# Substitutions in a minibinder against a resolvase/invertase-type recombinase

The target was a resolvase/invertase-type recombinase catalytic domain-containing protein.

Target sequence: MKLYGYIRTTITDENPQPQMTSLQEFGCTEIFHEDYLKPESTSLDDILDQMETGDALVVDQLYRLGKSTRQLADLMLRFQASQFDLICLTDNIDTRGSAGKLYFQWMNQMASMERALLKERTLLGLSRARQKGKIGGRPKIDAETVQKIRFLFFEKKESIQTIATTCQVSIGTCYKYIHLSESEIATLLQK

Starting binder sequence: QKKKEEEEVEKVLEKLMKAFMKFFKKMGYDKEEREIYLEAMESKLKHNLKKKAEKERERRRRRRR

The two are predicted to dock like this:
Amino acid sequence: MKLYGYIRTTITDENPQPQMTSLQEFGCTEIFHEDYLKPESTSLDDILDQMETGDALVVDQLYRLGKSTRQLADLMLRFQASQFDLICLTDNIDTRGSAGKLYFQWMNQMASMERALLKERTLLGLSRARQKGKIGGRPKIDAETVQKIRFLFFEKKESIQTIATTCQVSIGTCYKYIHLSESEIATLLQK
Amino acid sequence: QKKKEEEEVEKVLEKLMKAFMKFFKKMGYDKEEREIYLEAMESKLKHNLKKKAEKERERRRRRRR
Repeated sequence: MKLYGYIRTTITDENPQPQMTSLQEFGCTEIFHEDYLKPESTSLDDILDQMETGDALVVDQLYRLGKSTRQLADLMLRFQASQFDLICLTDNIDTRGSAGKLYFQWMNQMASMERALLKERTLLGLSRARQKGKIGGRPKIDAETVQKIRFLFFEKKESIQTIATTCQVSIGTCYKYIHLSESEIATLLQK
Repeated sequence: QKKKEEEEVEKVLEKLMKAFMKFFKKMGYDKEEREIYLEAMESKLKHNLKKKAEKERERRRRRRR
């Protein structure tokens, strides 16, 4: 049984050293780093292709594994099929041993509920936001918010996740407006 | 013995709830969305565990008859 350490750095968390230290102290046999700035860096899929039945993947936090609940859910199905274990150090998750079945049942349930919620426009969160009028009362973004998103990204160099939280928009909206040209934005927001 | 199994389930659920509260926060869910979603997941998991245990108990009763 081998312990594979996985480091992922992102725009919001660029420093790999705290992850490296934690994984080394835990005793990982090999440690890999997926760097968002280096597309040639080792991907998570590359690591999983090297792993064998009974091996464990170790990360410092659960969110290193995915950018969405769907991505995490799909990954956990692969872990079950391949008989890999998952250890998340700061989240106190360890699927090894007799309790591992409960961890995977939870993960599978998350995937099932997420798909149902997306299809039915989520009764738990987004439906409440619509009832409060946040989505329905504010169906399109205004120019001031778009300018703030772009200012925070291009001039202040803040992370997409921080920008989304600060501006109270989705991460997808942030990506949309930082990737559009200024002429495309002017056309879209015509005042 | 059953109390011991129930205590283990509750301990695992507590860890999962805490971990996924942080995970959903990173995914952009607000606090109310996270709480409602996690309560629904916990309730459904507990329901499914009880249903599985009842089916297993019923199977054992049928084999003894």

All structures and outcomes here came from computation, not from experiment.

## Phe23→Leu and Glu42→Arg

Phe23→Leu with Glu42→Arg was probably a neutral change for predicted binding, so the starting design remained the reference. In the binder's first helix, Phe23 lay against the target's Leu62, Tyr63, Thr69 and Leu72. The smaller leucine reached only Leu62 and Tyr63, but the binder's Met27 picked up Thr69, perhaps compensating. Position 42, in the second helix, only grazed the target's Trp106 with either charge.

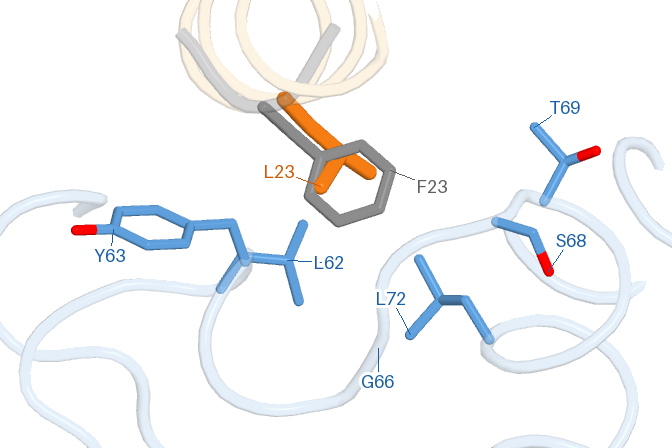
Phe23→Leu near the target's Leu62, Tyr63, Thr69 and Leu72, with the old side chain gray, the new one orange and target residues blue. Here and below, any dashes link polar atoms that lie close in one sampled model; a bond that most other predictions lack is treated as absent in the text.

## Phe20→Leu and Leu45→Met

Relative to the reference, Phe20→Leu with Leu45→Met weakened the predicted interaction. Phe20, in the first helix, nestled among the target's hydrophobic Leu62, Leu72, Trp106, Met107 and Met110, and leucine kept only Met110. In the second helix, Met45 touched the target's Trp106 but gave up Leu45's packing against Gln105 and Gln109 and its backbone hydrogen bond to Gln109. Either loss could have mattered.

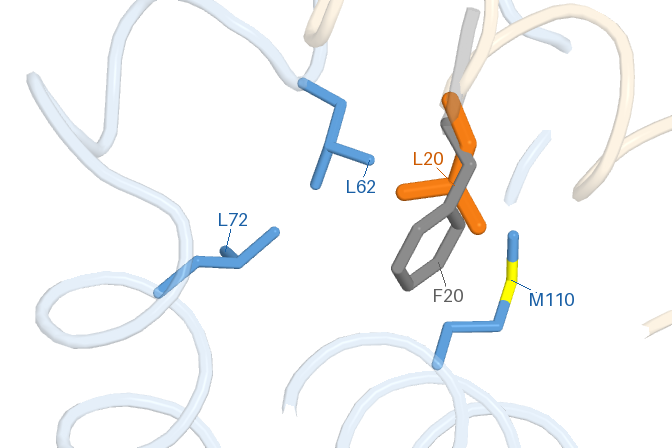
Phe20→Leu near the target's Leu62, Leu72 and Met110, with the old binder laid onto the new pose.

## Phe20→Pro and Lys52→Gln

The binder carrying Phe20→Pro and Lys52→Gln fell far short of the reference in predicted binding, and could not be placed reliably on the target. Proline removes the aromatic ring and tends to break a helix. That made it a likelier cause than the substitution at the binder's Lys52, which had only brushed the target's Gln105.

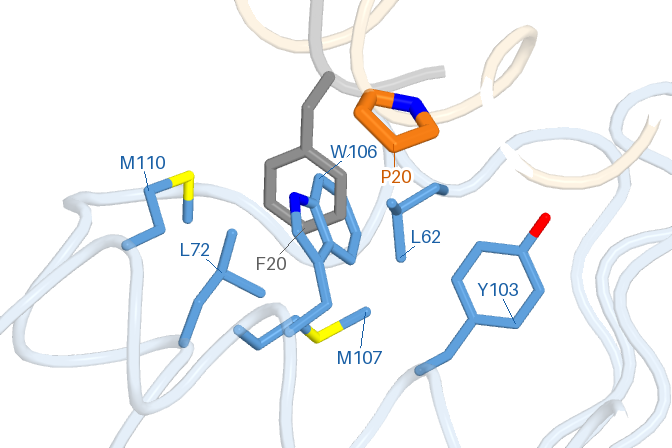
Phe20→Pro with the target's Leu62, Leu72, Trp106, Met107 and Met110.

## Glu39→Asn and Leu45→Phe

According to the prediction, Glu39→Asn with Leu45→Phe made the binder better at holding the target, and this variant became the reference. Phe45 kept Leu45's contact with the target's Gln105 and the backbone hydrogen bond to Gln109. It also reached Trp106 and Leu102, while the binder's Leu49 let go of Leu102. Position 39 made no consistent contact before or after, so the ring's wider hydrophobic reach was a plausible explanation, though it was not tested alone.

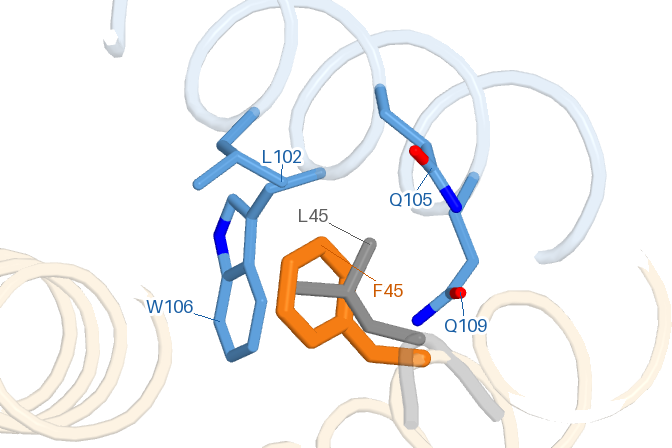
Leu45→Phe near the target's Leu102, Gln105, Trp106 and Gln109, with the old binder laid onto the new pose.

## Asp30→Trp and Met41→Trp

The modelled interaction suffered with Asp30→Trp and Met41→Trp. Asp30, in the loop between the binder's helices, had formed a salt bridge with the target's Arg128, which uncharged tryptophan hardly touched. In the second helix, Trp41 kept methionine's packing on the target's Trp106, Met110 and Met113, and exchanged a hydrogen bond with Gln109 for one to the Trp106 backbone. The binder's Leu38 lost Trp106. The missing salt bridge, the added bulk or both may have been responsible.

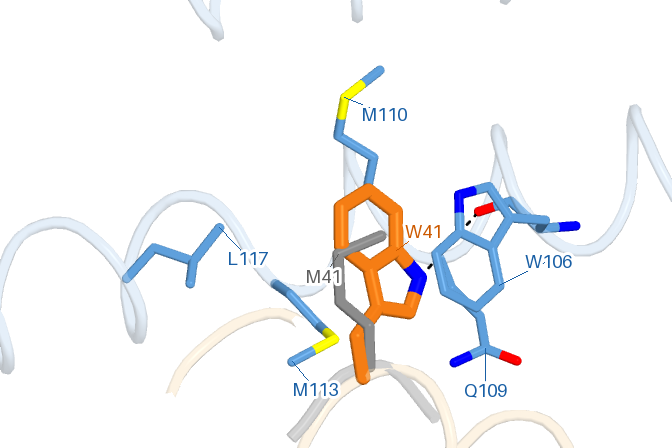
Met41→Trp beside the target's Trp106, Gln109, Met110 and Met113.

## Glu42→Asp and Lys44→Arg

Glu42→Asp with Lys44→Arg probably made a worse binder, going by the model. Position 42 stayed at the fringe of the target's Trp106. Lys44 had rested on the target's Gln109 and Met113, whereas arginine left Met113 and reached Phe153, Phe154 and Lys157, hydrogen bonding to the Phe153 backbone. Meanwhile, the binder's Phe23, Leu38 and Phe45 each lost an interaction. The new contacts apparently did not make up for those given up at the main site.

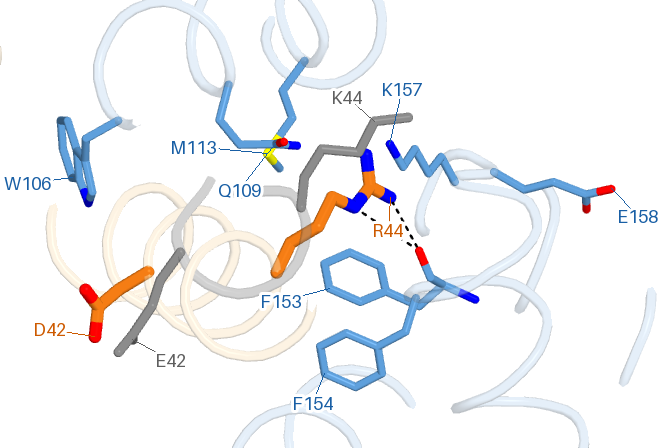
Lys44→Arg and Glu42→Asp with the target's Trp106, Gln109, Met113, Phe153, Phe154 and Lys157.

## Phe20→Leu and Tyr37→Arg

Against the reference, Phe20→Leu with Tyr37→Arg made the computed interaction weaker. Leu20 again held only the target's Met110, and the binder shifted. In the second helix, Tyr37 had leaned on the target's Leu117 and hydrogen bonded to its backbone. Arginine kept the packing and traded that bond for a salt bridge with the target's Glu114, but brought a positive charge close to Arg121. Repulsion may have compounded the poorer fit at position 20.

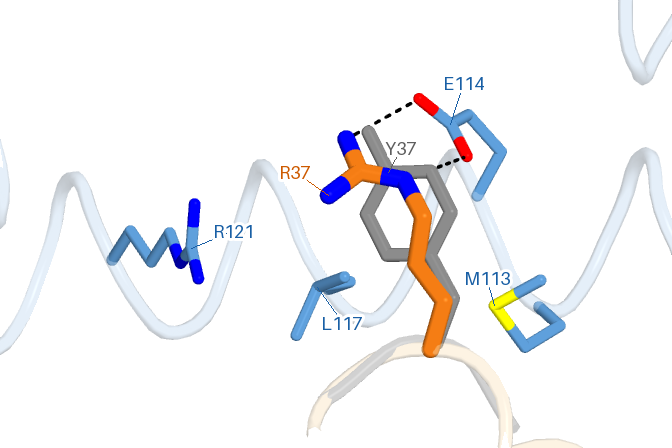
Tyr37→Arg near the target's Glu114, Leu117 and Arg121, with the old binder laid onto the new pose.

## Leu16→Lys and Ser43→His

With Leu16→Lys and Ser43→His, the binder was predicted to do far worse than the reference, and no dependable binding arrangement emerged. Leu16, in the first helix, had sat against the target's aromatic Tyr103 and Trp106, where burying a charge would likely be costly. The binder's Ser43 had no regular contact to lose.

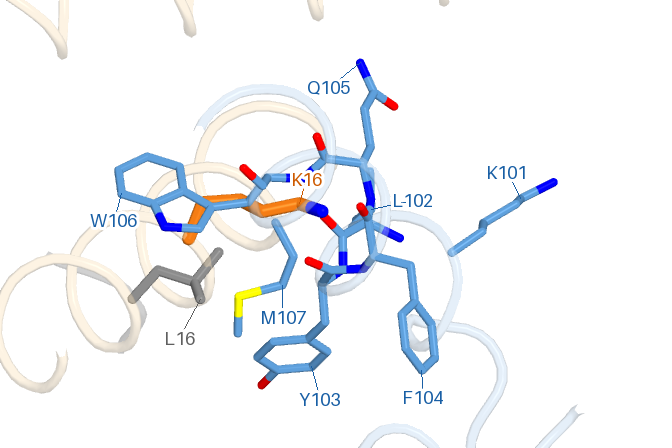
Leu16→Lys near the target's Tyr103 and Trp106, with the variant laid onto the earlier design's pose.

## Asn39→Tyr and Phe45→Trp

The prediction found that Asn39→Tyr with Phe45→Trp left the binder no better or worse at holding the target, so neither was kept. Trp45 covered the target's Leu102, Gln105 and Trp106 as phenylalanine had, and hydrogen bonded to the Leu102 backbone, but the binder's backbone bonds to Gln109 disappeared. Unlike asparagine, Tyr39 reached the target's Ile160, Tyr175 and His179. Position 45 seemed to have room for a larger ring.

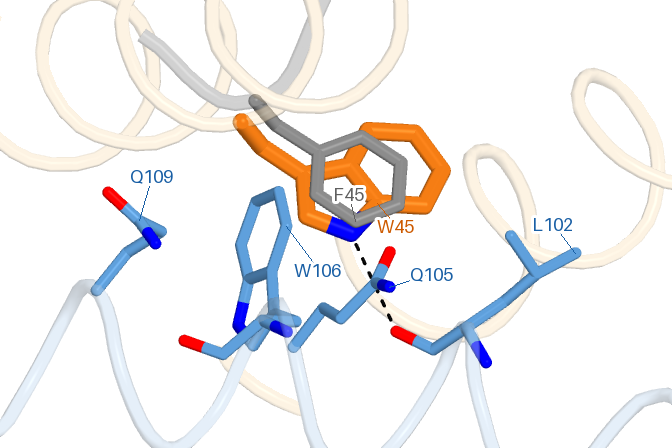
Phe45→Trp against the target's Leu102, Gln105, Trp106 and Gln109.

## Phe20→Glu and Asp30→Glu

The predicted interaction suffered badly with Phe20→Glu and Asp30→Glu, leaving the binder's position uncertain. The loop substitution preserved the negative charge that had paired with the target's Arg128. The more drastic one replaced Phe20 with a carboxylate, which would be expected to sit poorly among the target's leucines and methionines.

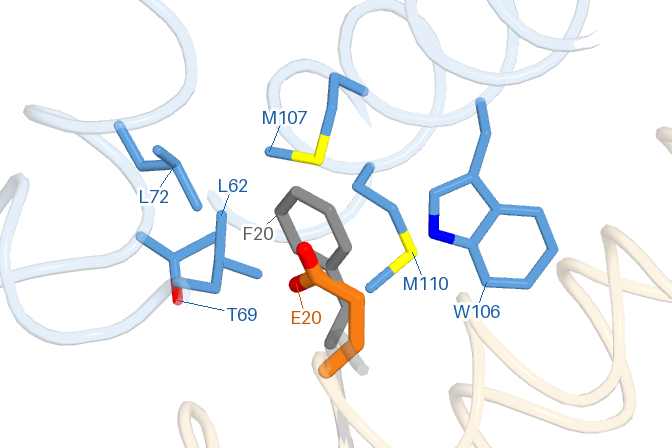
Phe20→Glu with the target's Leu62, Leu72, Trp106, Met107 and Met110.

## Phe24→Ala and Tyr29→Leu

Phe24→Ala with Tyr29→Leu was probably a much worse binder, and the model offered no convincing complex. Phe24, in the first helix, had touched the target's Thr69, and Tyr29, in the loop, had lain against the target's Arg121. These modest contacts hardly explained so large a drop. The rings may also have supported the binder's own fold.

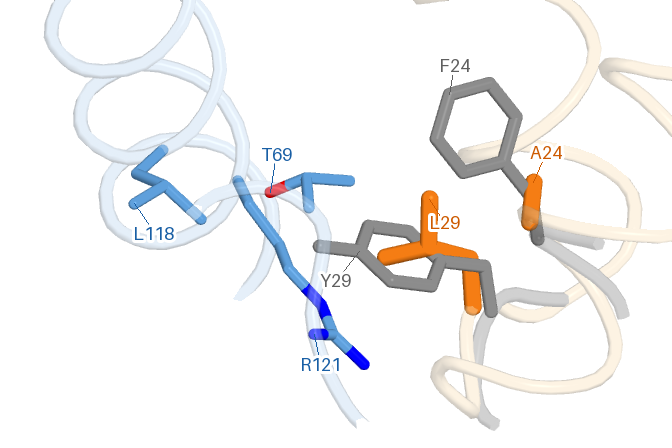
Tyr29→Leu and Phe24→Ala near the target's Thr69, Leu118 and Arg121, with the variant laid onto the earlier design's pose.

## Phe23→Asp and Glu32→Arg

Compared with the reference, Phe23→Asp with Glu32→Arg made the predicted interaction far weaker. Asp23 hydrogen bonded to the backbone of the target's Leu62 and Tyr63, but lost the ring's contacts with Ser68, Thr69 and Leu72 and put a negative charge near Asp91. In the second helix, Arg32 gave up glutamate's salt bridge to the target's Arg128, and the binder's Glu33 lost its bridge to Arg121. Both substitutions plausibly worked against the local charge pattern.

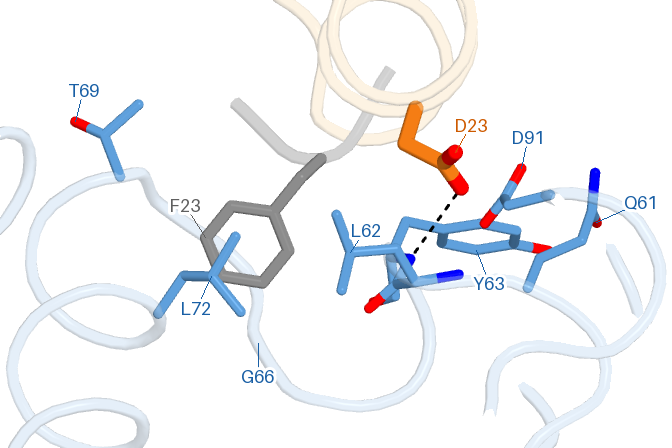
Phe23→Asp near the target's Leu62, Tyr63, Thr69, Leu72 and Asp91.

## Leu13→Tyr and Phe45→Asn

The variant bearing Leu13→Tyr and Phe45→Asn underperformed the reference in modelled binding. In the first helix, Tyr13 kept leucine's contact with the target's Trp106 and added Met110. Small, polar Asn45 retained only Trp106, losing Leu102, Gln105 and the bond to Gln109. The binder also shifted, pulling its Phe20 off Trp106, which either substitution might have caused.

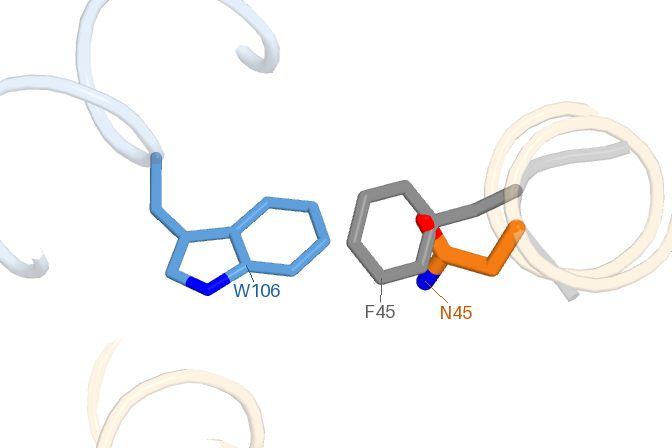
Phe45→Asn beside the target's Trp106, with the old binder laid onto the new pose.

## Ala19→Lys and Phe45→Tyr

By the prediction, Ala19→Lys with Phe45→Tyr made the binder much worse at holding the target, with no trustworthy placement. Ala19, in the first helix, had sat against the target's Asp91. Lysine offered the opposite charge but may have been too long for the space. Alternatively, since a tryptophan variant had been tolerated at position 45, tyrosine's hydroxyl may have mattered more than its size.

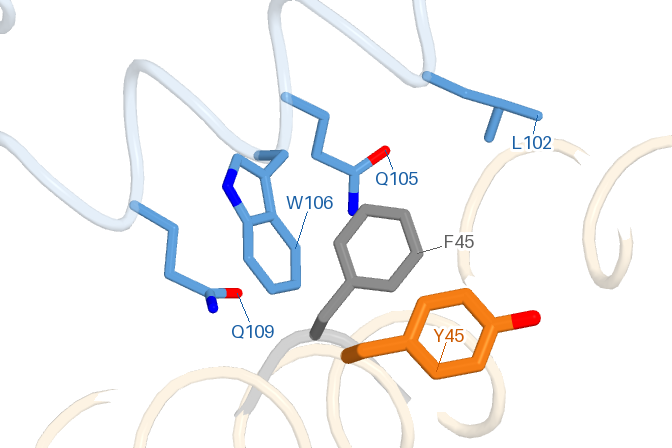
Phe45→Tyr near the target's Leu102, Gln105, Trp106 and Gln109, with the variant laid onto the earlier design's pose.

## Phe20→Leu and Phe45→Leu

The computed interaction suffered heavily with Phe20→Leu and Phe45→Leu. In a shifted complex, Leu20 merely skimmed the target's Leu62 and Leu72, and Leu45 touched only Trp106. Both rings had bordered that tryptophan. Their joint loss suggested that hydrophobic character was not enough without the size and shape to fill the site.

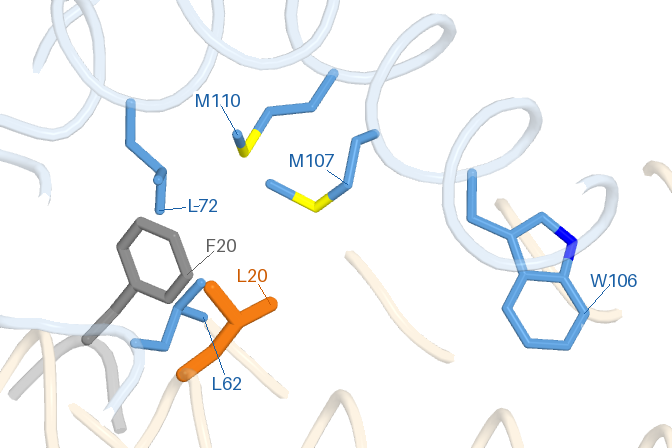
Phe20→Leu with the target's Leu62, Leu72, Trp106, Met107 and Met110.

## Glu33→Tyr and Lys44→Ala

Glu33→Tyr with Lys44→Ala was probably neutral for predicted affinity, and the reference stayed as it was. Tyr33 lost glutamate's salt bridge to the target's Arg121 and found no lasting partner. Ala44 still touched the target's Gln109 but no longer Met113. The binder's Tyr37 gained packing on Met113 and a hydrogen bond to Glu114, possibly offsetting those losses.

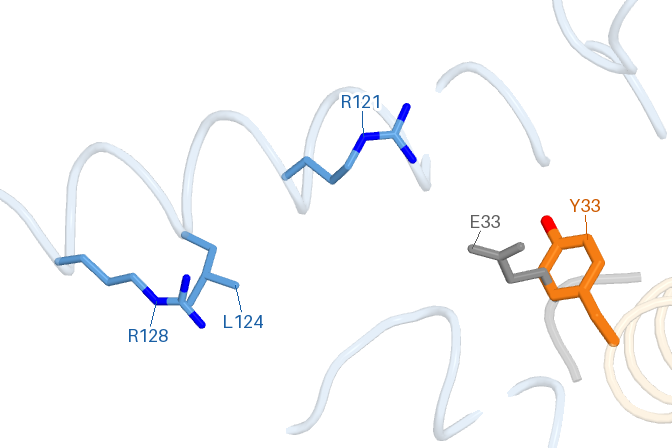
Glu33→Tyr near the target's Arg121, Leu124 and Arg128.

## Lys15→Asn and Tyr37→Ser

Relative to the reference, Lys15→Asn with Tyr37→Ser strengthened the predicted interaction, and both were carried forward. In the first helix, Lys15 had simply rested on the target's Asn92. Asparagine kept that contact and added hydrogen bonds to the Asn92 backbone and to Tyr103. Nearby, the binder's Ala19 reached the target's Leu62, and its Lys22 hydrogen bonded to Gln61. Ser37 lost tyrosine's hydrogen bond and nearly all contact with the target's Leu117. The new polar contacts may explain the gain, although removing the tyrosine could also have helped the binder settle.

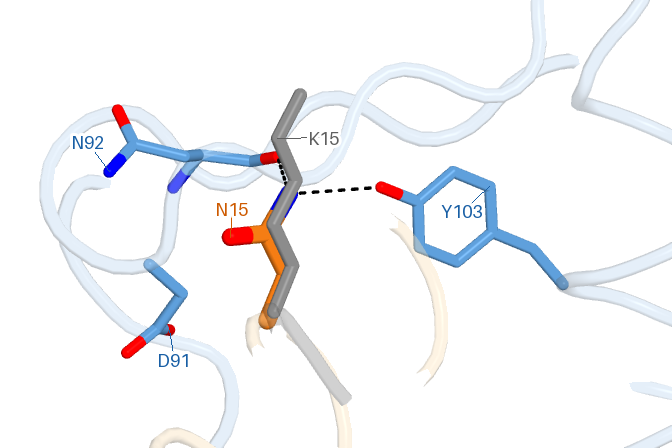
Lys15→Asn beside the target's Asp91, Asn92 and Tyr103.

## The final design

The best design overall combined Lys15→Asn, Tyr37→Ser, Glu39→Asn and Leu45→Phe. It was predicted to bind far better than the starting design, and its interface was modelled with confidence.

Final binder sequence: QKKKEEEEVEKVLENLMKAFMKFFKKMGYDKEEREISLNAMESKFKHNLKKKAEKERERRRRRRR

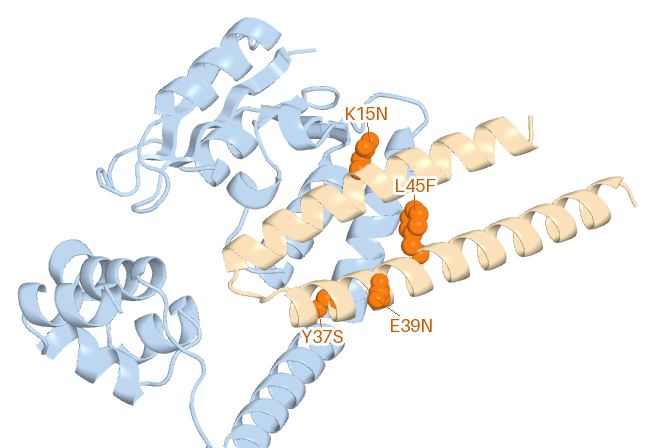
The final complex, with the target pale blue, the binder pale orange and the side chains that differ from the start as orange spheres.

## What this target wants from a binder

Because substitutions came in pairs, preferences at single positions remain inferences. The predictions favored hydrophobic packing around the target's Trp106, supplied by the binder's Leu13, Leu16, Met17, Phe20, Met41 and Phe45. Phe20 had the strongest support, as every variant that replaced it fared worse. Position 45 did best with phenylalanine or tryptophan, though not every aromatic variant held up. Position 23 suited a hydrophobic residue, either phenylalanine or leucine.

Around that core, the predictions favored a short hydrogen-bonding side chain at binder position 15, a small one at 19, and acidic residues at 30 and 32 facing the target's Arg128. The binder's Phe24 and Tyr29 appeared worth keeping, while positions 33, 37, 39, 42 and 44 each tolerated at least one substitution.

The predictions disfavored variants with charges at binder positions 16, 20 or 23, proline at 20, or smaller side chains at 20 and 45. Reaching toward the target's Phe153 or Tyr175 brought no predicted benefit.